Scientist: The target is a DUF2945 domain-containing protein from Pleurocapsales.

Target sequence: MTIKLKKGDPVKWKVGKGEAKGKITQKLTQSTQVDGKEIQASKSKPRYLVKNESTGSVISRRARSLSLIENEHNLKPQQHKILDNFHEAVNMSASELKAWLKTEESNSVGQKDRQGKIKGRKSGKKIIKILNKKQSEYQKKDFKHMKKVVSYIHRHLAQKPSGNIQATPWQYSLMNWGHDPMNSKTKQ

Starting binder: MSRREFLSAAEVAEMRRFLDEYGLWNEFFNLLFRRLGEVDAAGEDAYSDEAYYGVRDEVYYELKRRYA

This is the structural model for those sequences.
Amino acid sequence: MTIKLKKGDPVKWKVGKGEAKGKITQKLTQSTQVDGKEIQASKSKPRYLVKNESTGSVISRRARSLSLIENEHNLKPQQHKILDNFHEAVNMSASELKAWLKTEESNSVGQKDRQGKIKGRKSGKKIIKILNKKQSEYQKKDFKHMKKVVSYIHRHLAQKPSGNIQATPWQYSLMNWGHDPMNSKTKQ
Amino acid sequence: MSRREFLSAAEVAEMRRFLDEYGLWNEFFNLLFRRLGEVDAAGEDAYSDEAYYGVRDEVYYELKRRYA
């Protein structure tokens, strides 16, 4: 892959026997004073200021000494759309959903074991795991589940019963899928 | 909706009127979610359009038989 570096790119570089990580803060195409030191640079031989995320130090590097931290954070346009739709549809936090899944009300709309505990409700648990992940940790199966969650929430909202929806199986099921229809952000 | 033997929009409107008239919304969703849970427990995809709408229509027909 041809490396094309710009301001804001996440990069890594060698420091002794170890490795540092950070971001490009500036591309220098002419000689520039930085912290009282002149950094030689030109359009044909640019220099990159990089901020070490661990130490906060800023150093200059040539392109060949930097490696772009690849694609674990670069979502495709389709994946960005899936993620945006998911966060719009799922309006409960991971902690809120976790607490909800333990309630008697949450259990009233699914299978229970003989002790009355939640049995086999996989979607809400997967949603919690997804909500607790950094973007770099999303797997292909997570995006597949996000699509299912959005689709389920939309289908279920289309079946909204007449009258008061509080304390209904309809409301409770939506909440098992991470959507609280009483949340003001989604009352539309 | 892509129709695959699912209720049409007009039939959905009839279903809603029936559920309103007989006060069956809570029973309808309780049955729906129980049946979807059984599909999921059997290892099938309970979260597809096919499963959701298929079970919805079956529950509606059962309630019609029971109460209408």
């Amino acid at each position: 892959m041809t490396i094309k570096l710009k301001k804001g790119d996440p990069v890594k570089w060698k420091v002794g026997k170890g490795e540092a990580k950070g971001k490009i803060t500036q591309k220098l195409t002419q000689s520039t004073q930085v912290d009282g030191k002149e950094i030689q640079a030109s359009k044909s031989k640019p220099r990159y200021l990089v901020k070490n995320e661990s130490t906060g130090s800023v150093i200059s590097r040539r392109a060949r000494s930097l490696s772009l931290i690849e694609n674990e954070h670069n979502l495709k346009p389709q994946q960005h759309k899936i993620l945006d739709n998911f966060h719009e549809a799922v309006n409960m936090s991971a902690s809120e959903l976790k607490a909800w899944l333990k309630t008697e009300e949450s259990n009233s709309v699914g299978q229970k074991d003989r002790q009355g505990k939640i049995k086999g409700r996989k979607s809400g648990k997967k949603i919690i795991k997804i909500l607790n992940k950094k973007q770099s940790e999303y797997q292909k199966k997570d995006f597949k589940h996000m699509k299912k969650v959005v689709s389920y929430i939309h289908r279920h909202l289309a079946q909204k019963p007449s009258g008061n929806i509080q304390a209904t199986p309809w409301q409770y099921s939506l909440m098992n899928w991470g959507h609280d229809p009483m949340n003001s952000k989604t009352k539309q | 909706m892509s129709r695959r033997e699912f209720l049409s929009a007009a039939e959905v409107a009839e279903m809603r009127r029936f559920l309103d008239e007989y006060g069956l919304w809570n029973e309808f969703f309780n049955l729906l979610f129980r049946r979807l849970g059984e599909v999921d427990a059997a290892g099938e995809d309970a979260y597809s359009d096919e499963a959701y709408y298929g079970v919805r229509d079956e529950v509606y027909y059962e309630l019609k038989r029971r109460y209408a």

Colleague: Every structure and binding outcome here is a prediction from a modeled interface, not a measurement.

Scientist: Are the binder mutations F29W, Y47L and Y53D tolerated together without loss of affinity?

Colleague: No, predicted affinity falls. In helix 2, Trp29 gains a hydrogen bond to the backbone of the target's Gln159 but loses phenylalanine's contact with Pro161. In the following loop, Leu47 trades the target's Arg155 and Trp177 for Lys148 and Tyr152. In helix 3, Asp53 forms a salt bridge with Arg155, where tyrosine simply rested. No single mutation can be blamed.

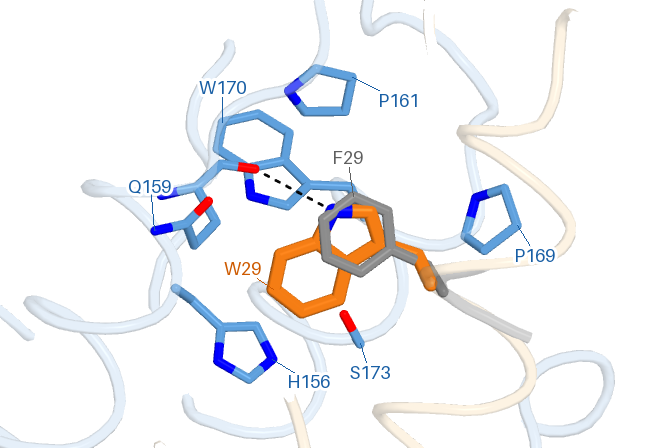
F29W near the target's His156, Gln159, Pro161 and Trp170, with the old side chain gray, the new one orange and target residues blue. In every panel, a dashed line is a polar contact in that particular model; only those that persist from model to model count as bonds in the text.

Scientist: Does Y47D alone make the binder less effective?

Colleague: No, it is predicted to be more effective. Tyr47 lay against the target's Trp177 and made a backbone hydrogen bond to Arg155. Asp47 instead forms salt bridges with the target's Lys119 and Lys148, so an acid probably suits this positive patch better than a ring. The binder's Asp40 also gains a backbone hydrogen bond to Arg114, while its Tyr52 goes from hydrogen bonding with His156 to leaning on it. This variant becomes the current lead.

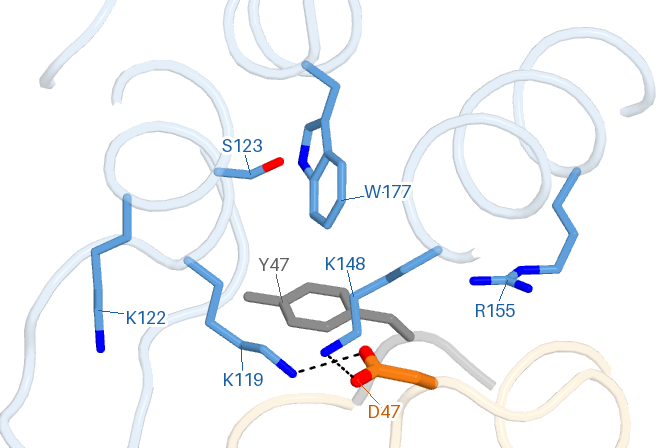
Y47D with the target's Lys119, Lys148, Arg155 and Trp177.

Scientist: I'm tempted to skip D40A. Would I miss a better binder?

Colleague: No, predicted binding declines. Asp40, in binder helix 2, has that backbone hydrogen bond to the target's Arg114, which Ala40 only grazes. Alanine has the same backbone, so the effect may be indirect, with the longer side chain helping to seat the helix.

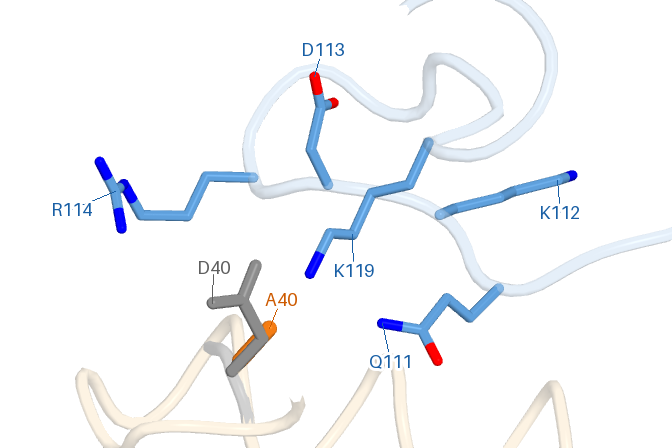
D40A beside the target's Asp113, Arg114 and Lys119.

Scientist: Is the E5D variant tighter or looser than the current lead?

Colleague: Neither, its predicted affinity is about the same. Position 5 lies in the binder's opening loop, where neither acid makes lasting contact with the target. We keep Glu5.

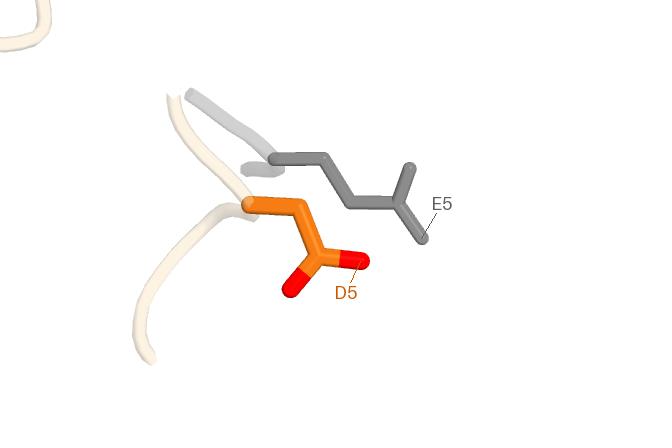
E5D, with no target residue close enough to draw.

Scientist: Can the binder take A46I, Y52W and R56M without losing affinity?

Colleague: No, predicted affinity drops sharply. The binder's loop residue Ala46 only brushed the target's Gln111, whereas Ile46 meets Lys119. In helix 3, Met56 settles against the target's Gln159, which Arg56 hardly reached. But Trp52, while keeping Arg155 and His156, loses Gln159, and so does the binder's Phe29. The larger ring may disturb this cluster, though the three effects can't be separated.

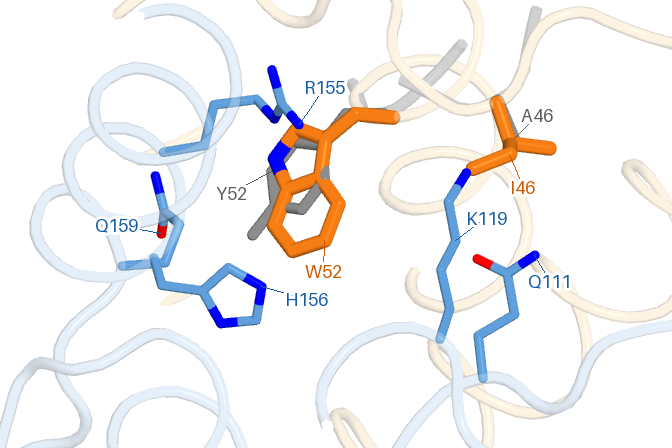
Y52W and A46I with the target's Gln111, Lys119, Arg155, His156 and Gln159.

Scientist: Do Y22R, N30L and L32M together weaken the binder?

Colleague: No, they strengthen predicted binding. Binder positions 22, in helix 1, and 32, in helix 2, have no persistent target contact before or after. Leu30 sits against the target's Pro169 as Asn30 did, and a nonpolar side chain plausibly suits proline's ring better. The binder's Tyr52 also regains its hydrogen bond to His156. The credit belongs to the set, and all three join Y47D in the current lead.

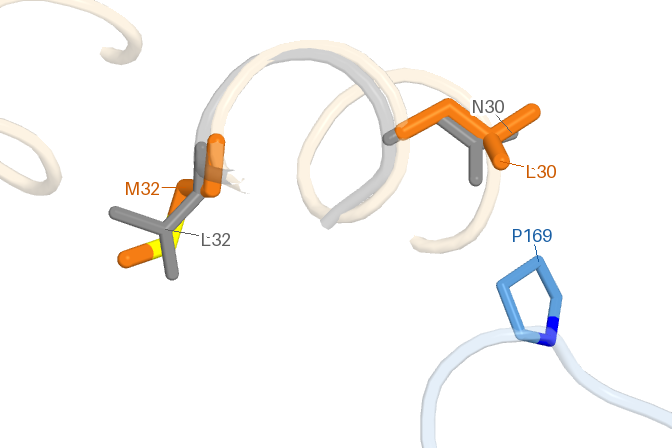
N30L and L32M with the target's Pro169.

Scientist: Would passing over A68Q cost me a better binder?

Colleague: No, it is expected to bind less well. Neither alanine nor glutamine at the binder's C-terminus engages the target. The binder's Tyr52 loses its hydrogen bond to the target's His156, but that also happened with Y47D, so the contacts don't really explain the decline.

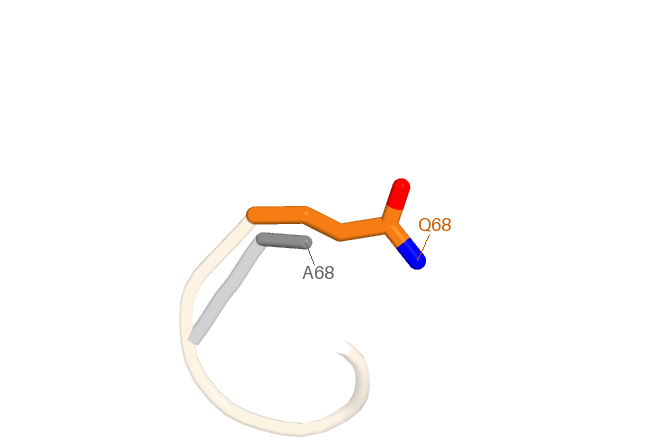
A68Q, with no target residue near enough to show.

Scientist: Against the current lead, does Y61R bind more tightly or more loosely?

Colleague: They come out about level in the prediction. This position in binder helix 3 makes no regular target contact with either side chain, so the added charge has no evident partner. Tyr61 stays.

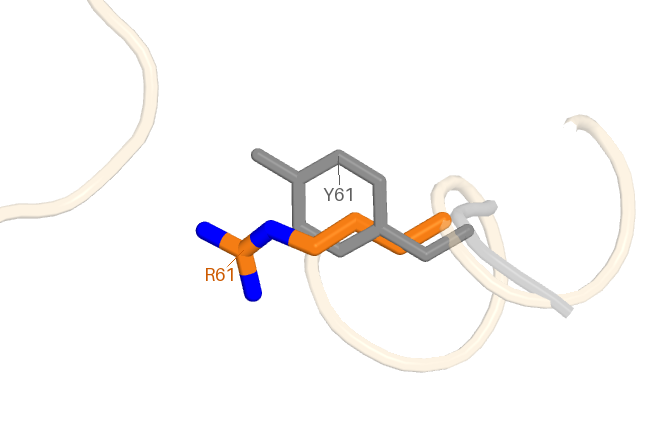
Y61R, with no target residue within drawing range.

Scientist: Is L36K tolerated?

Colleague: No, it loses predicted affinity. Leu36, in binder helix 2, rests against the target's Gln111. Lys36 keeps that contact and adds a hydrogen bond, and the binder's Ala41 gains a backbone hydrogen bond to Arg114. Those gains don't account for a loss. Perhaps lysine is costly to strip of water, or unwelcome near a target loop already carrying Lys112 and Arg114.

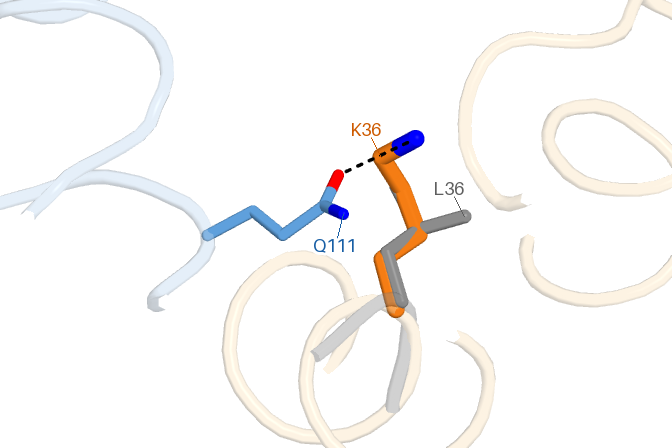
L36K beside the target's Gln111.

Scientist: Does combining F28Q, D47Y and D49E make the binder less effective?

Colleague: Yes, far less by prediction, and with no reliable placement on the target, new contacts can't be read. The binder's Phe28, in helix 2, had no lasting target contact. Its Asp47 bridged the target's Lys119 and Lys148, with a backbone hydrogen bond to Arg155, while Asp49 in helix 3 paired with Arg155. Undoing the helpful Y47D probably contributes, but the longer acid or the loss of a ring supporting the fold could too.

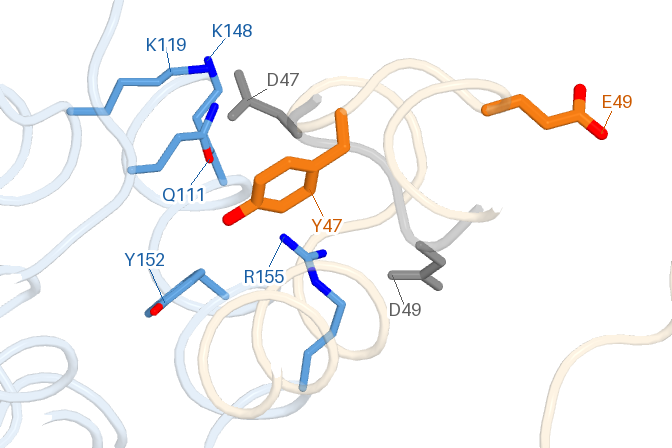
D47Y and D49E, laid onto the earlier design's pose, with the target's Lys119, Lys148 and Arg155.

Scientist: Suppose I drop the variant with D40S, Y52V and R56M. Am I missing a better binder?

Colleague: No, predicted binding is far weaker, and the model can't dock it with confidence. In the current lead, the binder's Asp40 forms a salt bridge with the target's Lys119, Tyr52 engages Arg155, His156 and Gln159, and Arg56 just skims Gln159. Serine lacks the charge and valine lacks the ring and hydroxyl, so two attachments may go at once.

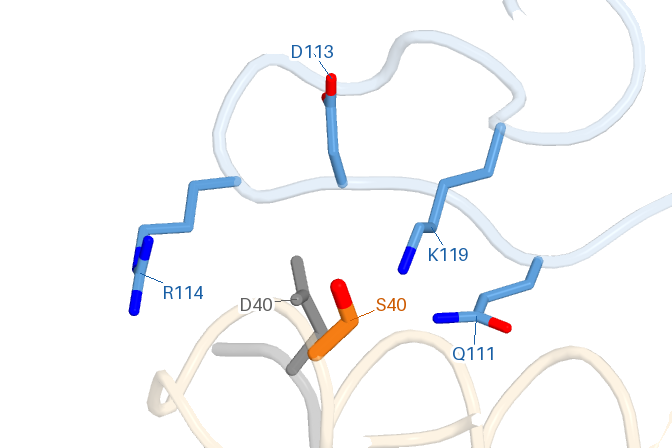
D40S, laid onto the earlier design's pose, near the target's Asp113, Arg114 and Lys119.

Scientist: Is F33Y a tighter or a looser binder than the current lead?

Colleague: Looser, in the model. Phe33, in binder helix 2, nestles among the target's Gly110, His156, Pro169 and Ser173. Tyr33 keeps these and reaches Val109, but the binder's Phe29 loses contact with His156, and Tyr52 loses its hydrogen bond there. The hydroxyl finds no bonding partner on the target and may nudge the neighboring rings aside.

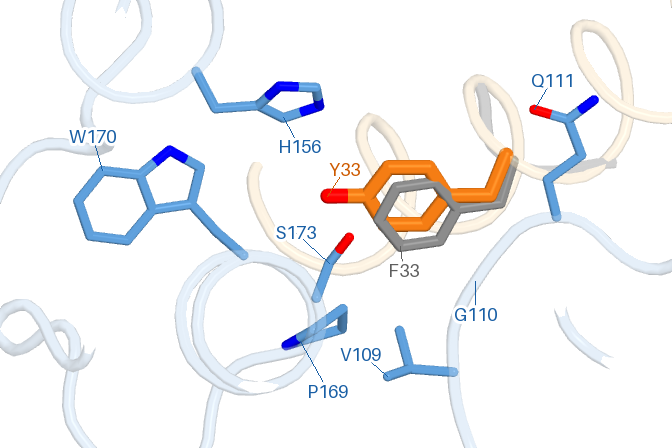
F33Y among the target's Val109, Gly110, His156, Pro169 and Ser173.

Scientist: Is affinity preserved with F29W on its own?

Colleague: No, it is predicted to fall. The binder's Phe29 fits among the target's His156, Gln159, Pro161 and Trp170. Trp29 again gains a hydrogen bond to Gln159's backbone and loses Pro161. The binder's Phe33 comes off His156, and Tyr52 switches its hydrogen bond from His156 to Arg155's backbone. I infer that tryptophan is too bulky for this shared site.

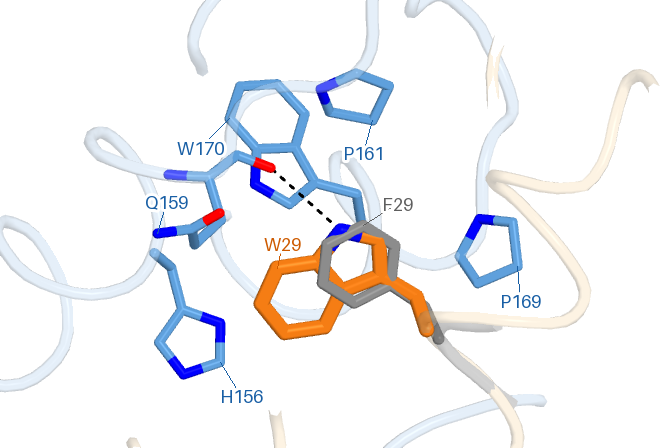
F29W with the target's His156, Gln159, Pro161 and Trp170.

Scientist: Do R16F, F29L and F33T reduce the binder's effectiveness?

Colleague: Yes, predicted binding drops steeply, with no trustworthy bound arrangement. Arg16, in binder helix 1, hydrogen bonded to the target's Ser162 and the backbone of Lys160, which a phenylalanine side chain cannot do. Leu29 and Thr33 replace both rings that met the target's His156 with smaller groups. Any of these losses could matter.

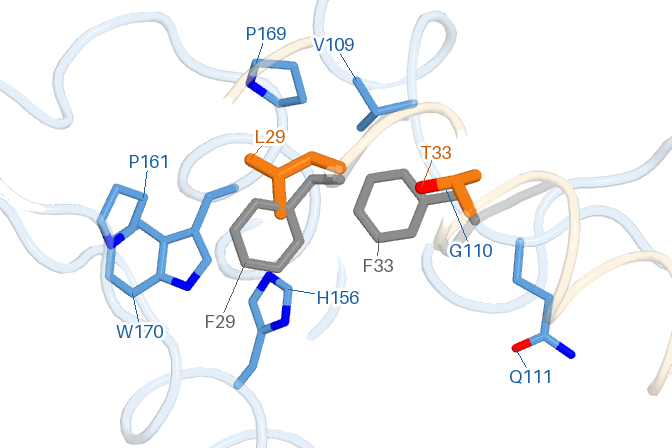
F33T and F29L, laid onto the earlier design's pose, with the target's His156, Pro161, Pro169 and Trp170.

Scientist: If I leave out Y52L, do I overlook a better binder?

Colleague: No, it is predicted to bind far more weakly. The binder's Tyr52 lies against the target's Arg155 and Gln159 and hydrogen bonds to His156, whereas Leu52 keeps only Arg155. The binder's Phe29 and Phe33 both lose His156, and Asp49 loses its salt bridge to Arg155. Tyrosine seems to organize this whole region, which fits the poor predictions for the variants carrying tryptophan or valine here.

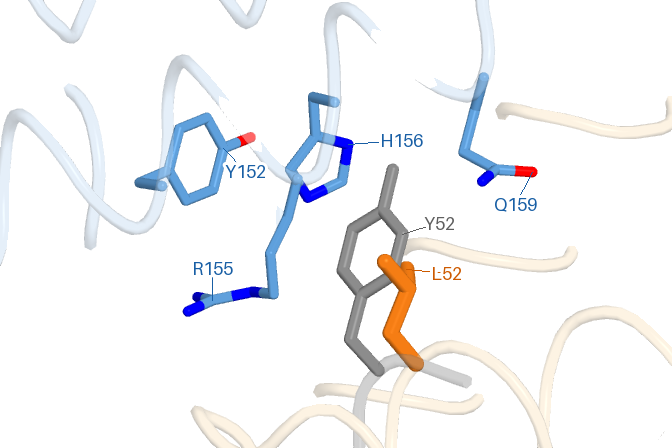
Y52L with the target's Tyr152, Arg155, His156 and Gln159.

Scientist: With F29N, L36S and A41E, is binding tighter or looser?

Colleague: Much looser, as predicted, and the binder's position becomes uncertain. All three sit in binder helix 2. Small polar residues replace Phe29, which met the target's His156, Gln159, Pro161 and Trp170, and Leu36, which met Gln111. Ala41 had only a glancing contact with Arg114. Lost nonpolar surface is a likely cause, though no mutation is isolated.

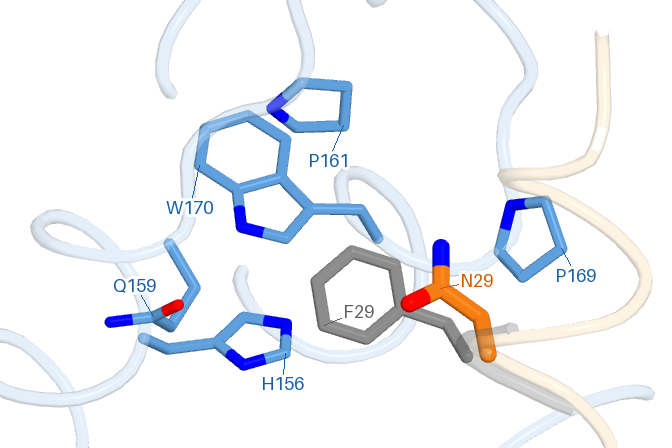
F29N, laid onto the earlier design's pose, among the target's His156, Gln159, Pro161 and Trp170.

Scientist: Does the binder tolerate D40L?

Colleague: Yes, predicted affinity is essentially unchanged. The binder's Asp40 gives up its salt bridge with the target's Lys119, and Leu40 lies against Lys119 and Asp113 instead. Since alanine fared worse in an earlier lead, reaching the target may matter more here than charge. We keep Asp40.

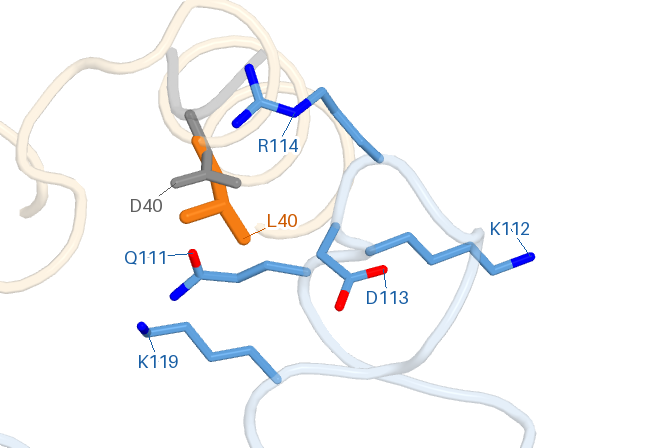
D40L beside the target's Asp113, Arg114 and Lys119.

Scientist: Does S48W leave the binder less effective?

Colleague: Yes, much less in the prediction. The binder's loop residue Ser48 scarcely met the target's Arg155. Trp48 presses against Lys148, and the whole binder shifts. Its Arg34 now reaches the target's Gln111, Asp40 pairs with Lys148, and Asp49 hydrogen bonds to Ser151. But Asp47 loses both lysine salt bridges and Phe33 leaves Pro169. The bulky ring apparently displaces contacts worth more than their replacements.

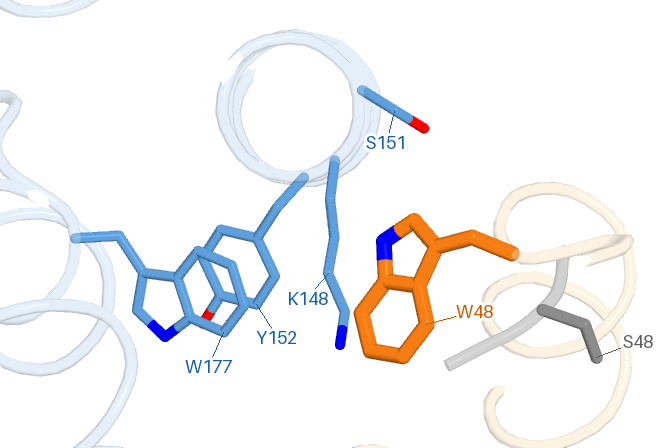
S48W with the target's Lys148, Ser151, Tyr152 and Trp177.

Scientist: Which design comes out best overall?

Colleague: The one carrying Y22R, N30L, L32M and Y47D. It has a confidently modeled interface and is predicted to bind far better than the starting binder.

Final sequence: MSRREFLSAAEVAEMRRFLDERGLWNEFFLLMFRRLGEVDAAGEDADSDEAYYGVRDEVYYELKRRYA

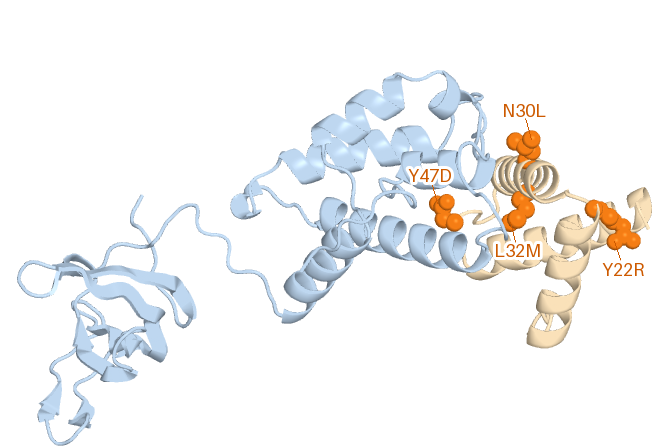
The final complex, with the target pale blue, the binder pale orange and side chains that differ from the start as orange spheres.

Scientist: So what does this target want from a binder?

Colleague: The predictions favor three well-fitted rings around the target's His156: phenylalanine at binder positions 29 and 33, and tyrosine at 52 for its reach and hydroxyl. They also favor acids facing the target's positive residues, with Asp47 at Lys119 and Lys148, and Asp49 at Arg155, though only Asp47's benefit is isolated. Position 40 accepts aspartate or leucine.

Around that core, the favored design has the binder's Trp25 against the target's Pro161, Asn26 and Leu30 against Pro169, and Leu36 against Gln111, while Arg16 and Asp20 hydrogen bond to Ser162. Support for most of these is less direct.

The predictions argue against larger rings at 29 or 33, leucine at 52, alanine at 40, lysine at 36 and tryptophan at 48. An extra contact is rarely favored when it unsettles the aromatic cluster or the salt bridges of Asp47.